The target was a DUF3471 domain-containing protein from Bacteroidota, possibly a single domain of a longer chain. Its binding site combined strands rich in hydrophobic and aromatic side chains with the loops beside them. The binder was a nanobody of 121 residues, numbered sequentially here and not by an antibody scheme.

Target sequence: MQKYAGMYDLGGTPIKIFIKENKTLFAFVPGQPEYELVPVEKDKFSIKVLNGYSLKFEVNADGKVSEVMFVQPNGNFKAKKN

Starting nanobody: EVQLVESGGGLVQPGGSLRLSCAASGSISNVYLMAWYRQAPGKGRELVAGIQRSGSTNYADSVKGRFTISRDNAKNTLYLQMNSLRPEDTAVYYCAFMEPSPRKPLGIWYWGQGTLVTVSS

This is the structural model for those sequences.
């Protein structure tokens, strides 16, 4: 859980992945509400309010997260971890 | 481009009911999600309920079984039926619409000005 938290960059847009009380992951994109993330499989989370939207984290051989991909009906968006 | 106006807030006793309405105007053809959020004093804005274009619904655990989200597409109106109200439901309630963006993750959000719900004896 902790390995996913941090700041990510999508073409200059900062994206924050963070943990709230009860060890729940959230995503914040500037100008948008906080999104609750729900685990669905290893390194993959759905967005509670948005069916068909998910986040897939890429984990390096050393076990560290390198990027996140937003998978949604209108395409994919990749953000690199800072 | 989308304008949202909430109504139906007010003062109600614990155990009572209120029905919130959200009138939408402007271009709504691309709206993917219609939702209610709320913000209590000193707290962040939180999801209460959402309904997607498909009709799929989602509720915060704290309101499940007591609140019902619905919509009337002919009137471009979103509703929230709130039953068995508790003092902790006291908040400003916001109507929110989201449409997908081709240039950024998730979407573009539109918000109403909010309507106050006070649950108190």
């Amino acid at each position: 859980m902790q390995k996913y938290a941090g700041m990510y960059d999508l073409g200059g847009t900062p994206i924050k992945i963070f943990i709230k009380e009860n060890k729940t992951l959230f995503a914040f994109v500037p100008g948008q509400p906080e999104y609750e993330l729900v685990p669905v499989e290893k390194d993959k989370f759905s967005i509670k309010v948005l069916n068909g939207y998910s986040l897939k984290f890429e984990v390096n051989a050393d076990g560290k997260v390198s990027e996140v991909m937003f998978v949604q009906p209108n395409g994919n968006f990749k953000a690199k971890k800072n | 481009e989308v304008q949202l106006v909430e109504s139906g807030g007010g003062l109600v006793q614990p155990g009572g009911s209120l029905r919130l309405s959200c009138a939408a105007s402007g271009s709504i053809s691309n709206v993917y999600l219609m939702a209610w959020y709320r913000q209590a004093p000193g707290k962040g804005r939180e999801l209460v309920a959402g309904i997607q274009r498909s009709g799929s619904t989602n509720y915060a655990d704290s309101v499940k079984g007591r609140f019902t989200i619905s919509r009337d597409n002919a009137k471009n109106t979103l509703y929230l039926q709130m039953n068995s109200l508790r003092p902790e439901d006291t908040a400003v309630y916001y109507c929110a619409f989201m449409e997908p963006s081709p240039r950024k993750p998730l979407g573009i959000w539109y918000w109403g000005q909010g309507t106050l719900v006070t649950v108190s004896s």

At the start, the nanobody's CDR3 lay against the target's strands, including L10, Y35, I47, Y53, F70 and F77. CDR1 and CDR2 met the target loop from K48 to N51, and framework aromatics rested on target P33. All structures and binding outcomes here were computed, and none was measured. Each round tested one replacement in the nanobody against the parent sequence, meaning the best design up to that point.

## Round 1: P105→F

P105 in CDR3 packed against target L10, V29, F70 and F77, and its backbone hydrogen-bonded to Q32. The thing to know about P105→F is that it greatly weakened the predicted interaction, so proline stayed.

Phenylalanine kept the hydrophobic partners and added target I15, but the Q32 bond disappeared. Elsewhere, binder L106 lost target I47, while binder Q52 gained a bond to the V49 backbone. Proline restricts its own backbone, and it probably held the loop in a shape that the larger, freer residue could not maintain.

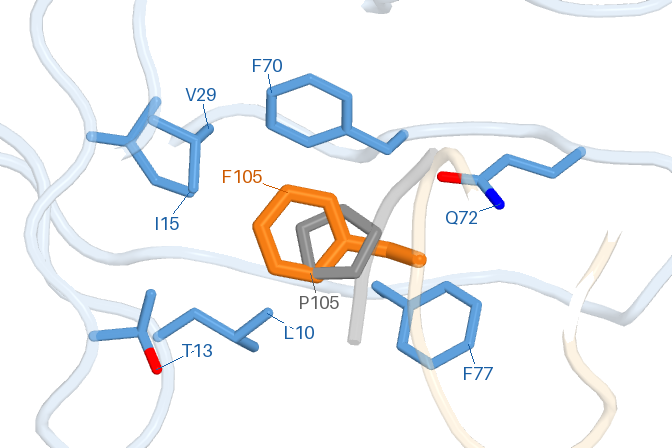
P105→F near target L10, I15, V29, F70 and F77, with the old side chain gray, the new one orange and target residues blue. These views use one predicted model apiece and draw its polar contacts as dashes; the discussion ignores those that don't recur across predictions.

## Round 2: Q52→E

Q52 in CDR2 lay against target L50 and N51 and hydrogen-bonded to the N51 backbone. Once Q52→E was considered, binding was expected to stay about level with the parent sequence, which was retained.

Glutamate kept both interactions with N51 but lost L50. Its similar shape apparently made it an adequate substitute.

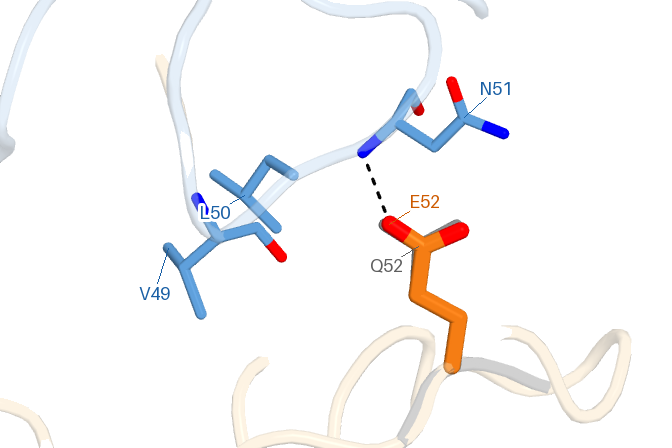
Q52→E beside target V49, L50 and N51.

## Round 3: L106→Y

L106 in CDR3 sat among target Y35, I47, Y53 and F70, with a backbone hydrogen bond to Q72. With L106→Y, predicted affinity decreased, and the replacement was dropped.

Tyrosine kept those packing partners and reached L50 too. However, its backbone bond switched from Q72 to Q32, and binder P105 lost target V29. The ring probably fitted only by displacing the loop.

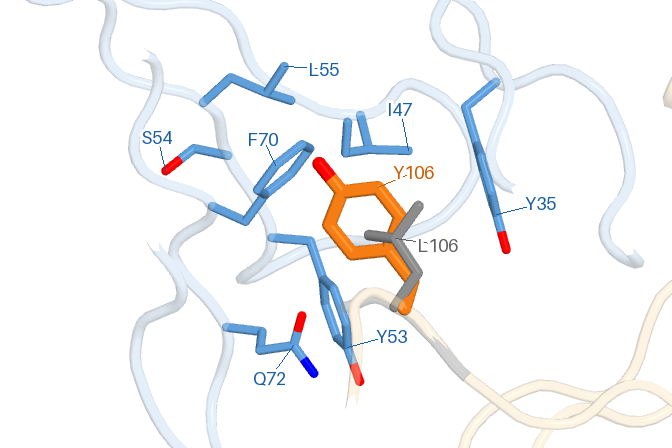
L106→Y among target Y35, I47, Y53, F70 and Q72.

## Round 4: S56→L

S56 in CDR2 only grazed target N51. In the model, S56→L left the strength of the interaction essentially alone, and serine stayed.

Leucine did pack against N51, but covering a polar amide with a hydrophobic side chain probably offered little reward.

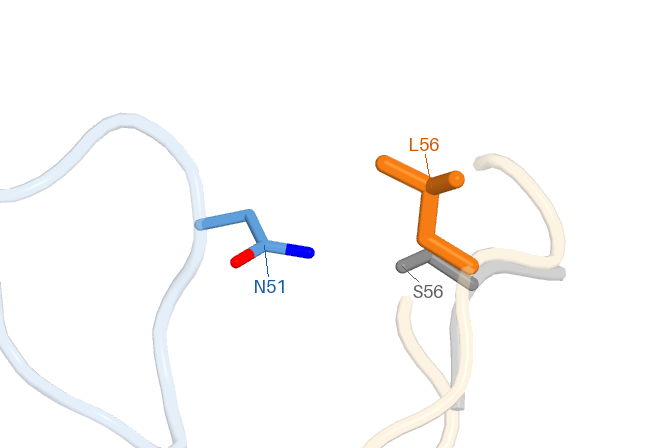
S56→L next to target N51.

## Round 5: K104→I

K104 in CDR3 made only glancing contact with target Q32, Q72 and F77. With this position changed to isoleucine, binding was expected to increase, and K104→I entered the parent sequence.

Isoleucine merely brushed Q32 and F77, so the contacts did not explain the gain. A β-branched residue may have steadied the loop just ahead of P105.

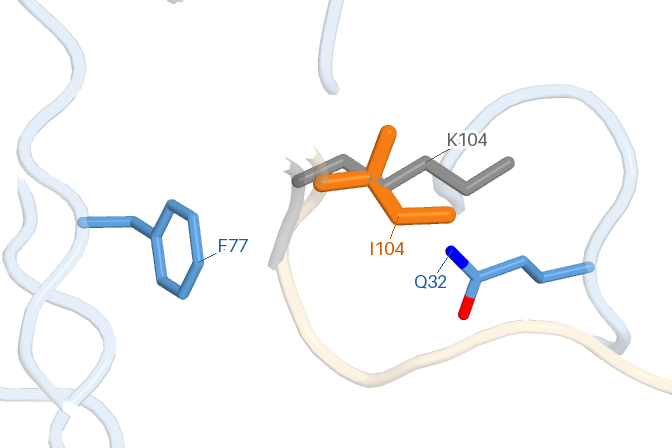
K104→I near target Q32 and F77.

## Round 6: L106→V

L106 still packed against target Y35, I47, Y53 and F70 and bonded through its backbone to Q72. Under L106→V, predicted affinity rose, and valine was carried forward alongside I104.

Valine kept Y35, F70 and the Q72 bond while giving up I47 and Y53. Taken with the tyrosine result, this suggested that a compact side chain let the loop settle more comfortably, and that fit mattered more than reach.

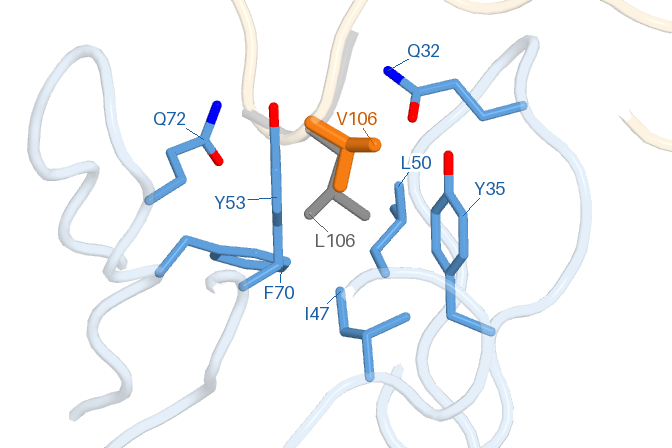
L106→V among target Y35, I47, Y53, F70 and Q72.

## Round 7: Q52→E

Q52→E was tried again, now with I104 and V106 present. Glutamine still touched target L50 and N51 and bonded to the N51 backbone. The replacement again made little difference to the predicted interaction and was not kept.

Glutamate retained its hold on N51 and added a further hydrogen bond to it, but lost L50. These changes may have offset each other.

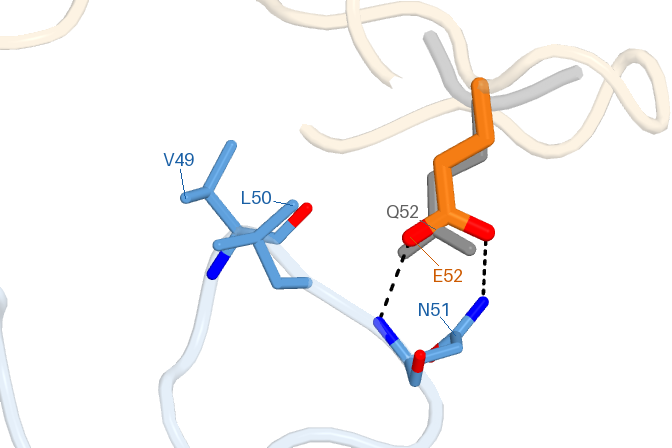
Q52→E in the updated parent sequence, beside target V49, L50 and N51.

## Round 8: S101→G

S101 in CDR3 hydrogen-bonded through its backbone to target N74. Once S101→G was made, binding was expected to fall below that of the parent sequence, so serine remained.

The N74 bond survived, and binder Y32 and V106 even gained packing against target P73 and Y53, respectively. The contacts therefore did not account for the loss. Glycine's extra freedom may have made the bound loop costlier to organize.

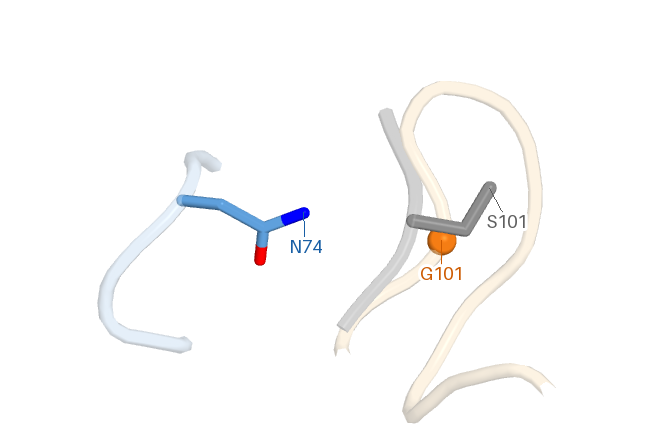
S101→G next to target N74.

## Round 9: N58→H

N58 in CDR2 rested on target K48 and V49 and hydrogen-bonded to the K48 backbone. With N58→H, predicted affinity stayed put, and the parent sequence stood.

Histidine preserved the packing but not the bond, while binder Y32 picked up target P73 and binder P100 picked up N74. Either the bond was worth little or the new contacts compensated.

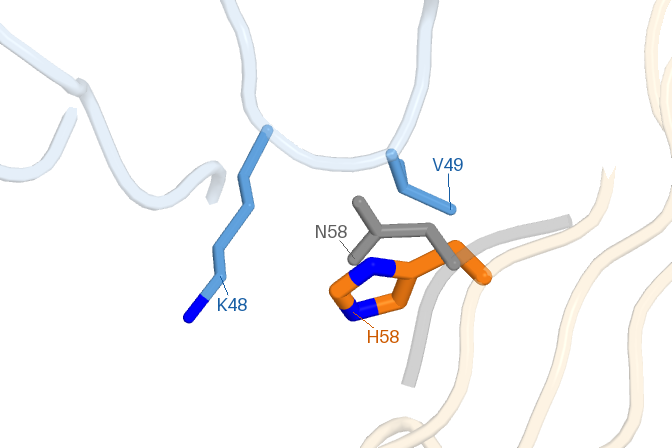
N58→H beside target K48 and V49.

## Round 10: Y59→M

Y59 in CDR2 had no persistent contact with the target. Y59→M left the modelled interaction about as strong as before and was set aside.

Methionine made no lasting contact either, although binder M98 gained target Y53. Position 59 appeared to lie outside the binding surface.

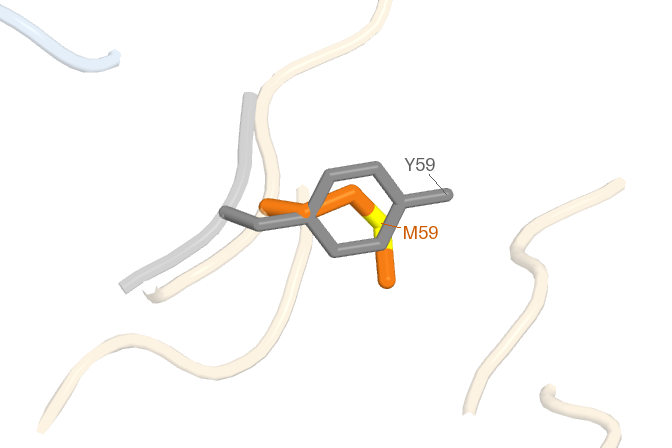
Y59→M, with no target residue close enough to be drawn.

## Round 11: N58→D

N58 again began with its packing on target K48 and V49 and its bond to the K48 backbone. For the N58→D variant, binding was expected to match the parent sequence, and asparagine stayed.

Aspartate kept the packing and lost the bond, while binder Q52 gained a bond to the V49 backbone. No salt bridge formed between D58 and K48, a reminder that neighboring opposite charges need not pair.

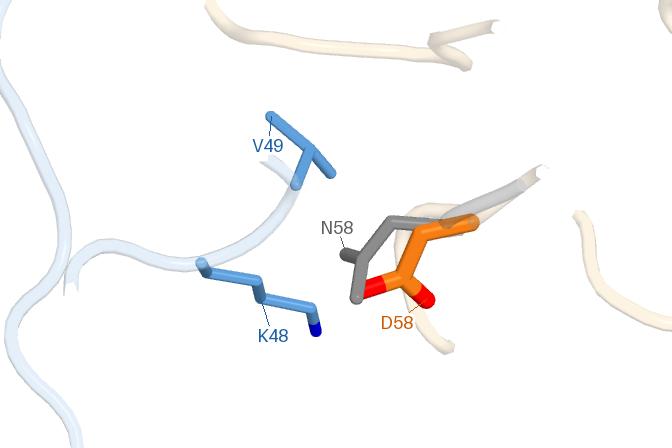
N58→D beside target K48 and V49.

## Round 12: Y32→V

Y32 in CDR1 packed against target L50 and Y53 and hydrogen-bonded to the N51 backbone. With Y32→V, predicted affinity increased, and V32 joined I104 and V106 in the parent sequence.

Valine lost the bond and only skimmed L50 and Y53. However, binder M98 and V106 now packed on target Y53, and binder Q52 bonded to the V49 backbone. Removing the ring may have let the surrounding loops sit closer, although each of these contacts had also appeared in variants that brought no gain.

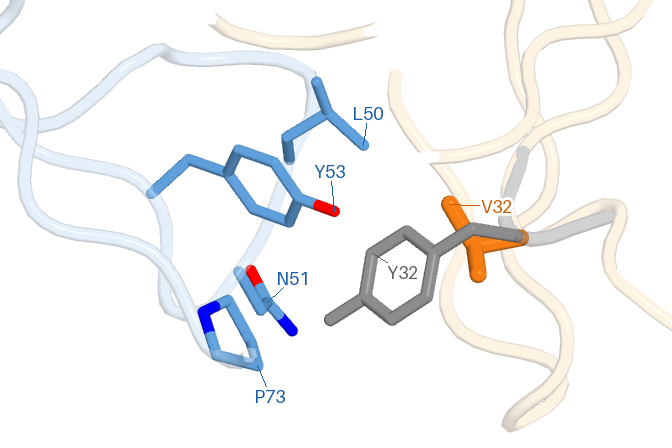
Y32→V near target L50, N51, Y53 and P73.

## Round 13: Y59→N

Y59 still made no steady contact with the target. Y59→N had no clear effect on the predicted interaction, so tyrosine remained.

Asparagine did not engage the target either. Polar and hydrophobic replacements had behaved alike, as would be expected away from the interface.

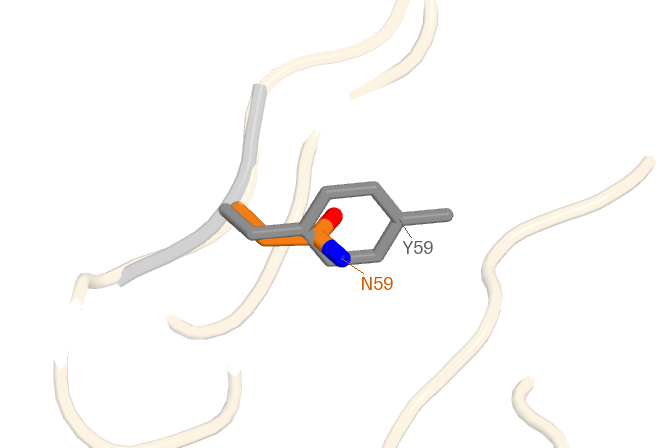
Y59→N, with no target residue near enough to be shown.

## Round 14: S101→D

S101 reached target N74 through a backbone hydrogen bond. Once S101→D was considered, binding was expected to hold level, and the parent sequence was unchanged.

Aspartate kept the same bond. Since serine and aspartate both served where glycine had not, the position probably benefited from the backbone restraint that a side chain provides.

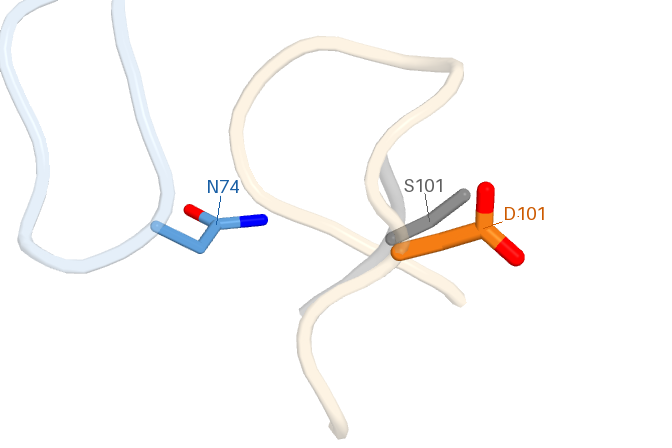
S101→D next to target N74.

## Round 15: N58→T

N58 continued to touch target K48 and V49 and to bond to the K48 backbone. Under N58→T, predicted affinity remained about the same, and the replacement was not adopted.

Like histidine and aspartate, threonine kept the packing and lost the bond. This time nothing was gained elsewhere, which suggested that the bond contributed little.

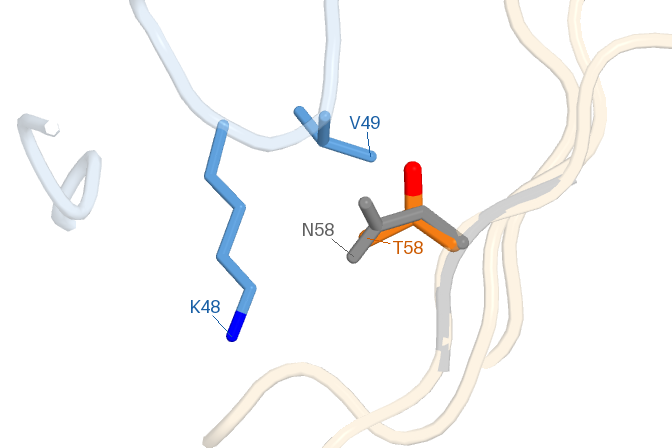
N58→T beside target K48 and V49.

## Round 16: V106→W

V106 packed against target Y35, Y53 and F70, with its backbone bonded to Q72. V106→W sharply weakened the predicted interaction, and valine was retained.

Tryptophan extended the packing to target A27, I47, L55 and Q72. As with tyrosine, though, the backbone bond moved to Q32 and binder P105 lost V29. Binder M98 also lost Y53, and new contacts from binder Q52 to V49 and N51 did not rescue the design. The large ring most likely forced CDR3 out of position.

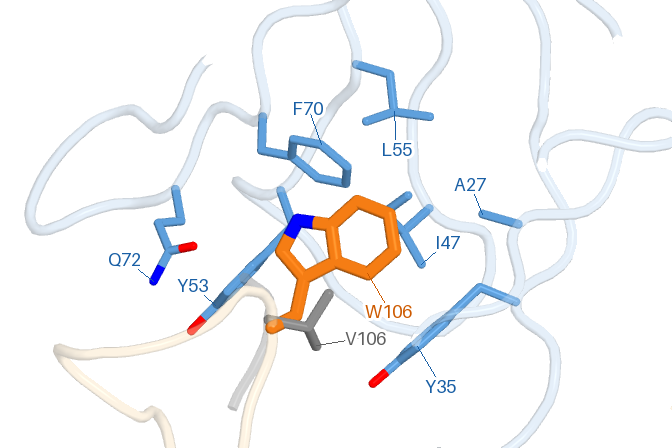
V106→W among target A27, Y35, I47, Y53, L55, F70 and Q72.

## The resulting design

The best design carried Y32→V, K104→I and L106→V. It was predicted to bind far better than the starting nanobody, and its interface was modelled with confidence.

Final nanobody: EVQLVESGGGLVQPGGSLRLSCAASGSISNVVLMAWYRQAPGKGRELVAGIQRSGSTNYADSVKGRFTISRDNAKNTLYLQMNSLRPEDTAVYYCAFMEPSPRIPVGIWYWGQGTLVTVSS

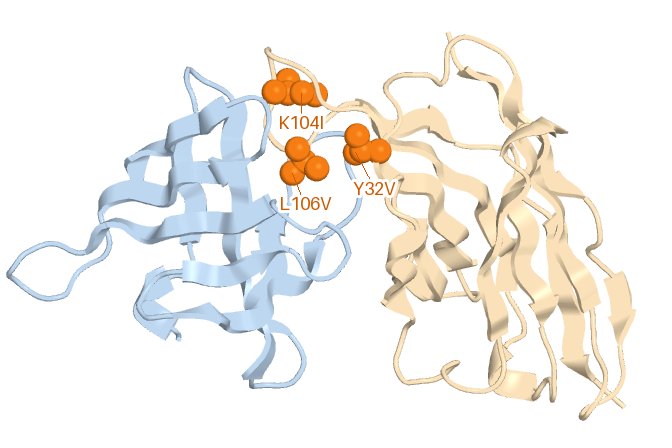
The whole final complex, with the target pale blue, the binder pale orange and the side chains that differ from the start as orange spheres.

## What the target wanted from a binder

The predictions favored a compact, well-restrained CDR3: proline at 105 against target L10, V29, F70 and F77, and valine at 106 against Y35, Y53 and F70. Backbone hydrogen bonds joined binder 105 and 107 to target Q32, 106 to Q72, and 101 to N74. Isoleucine was preferred to lysine at 104, and either serine or aspartate suited 101.

Around this core, binder Y37, W109 and W111 covered target P33, with W109 also bonding to Y35. Binder L33, L47 and M98 supplied hydrophobic packing on the target's V49 and L50. These positions were never varied, so their importance was inferred from contacts alone. Nearby, the predictions preferred valine to tyrosine at binder position 32. Positions 52, 56 and 58, facing the K48 to N51 loop, tolerated the replacements tried without benefit, as did 59 outside the interface.

The changes to avoid, according to the predictions, were glycine at 101 and aromatic rings at 105 or 106, where the side chain touched more of the target but probably disturbed the fit of the loop.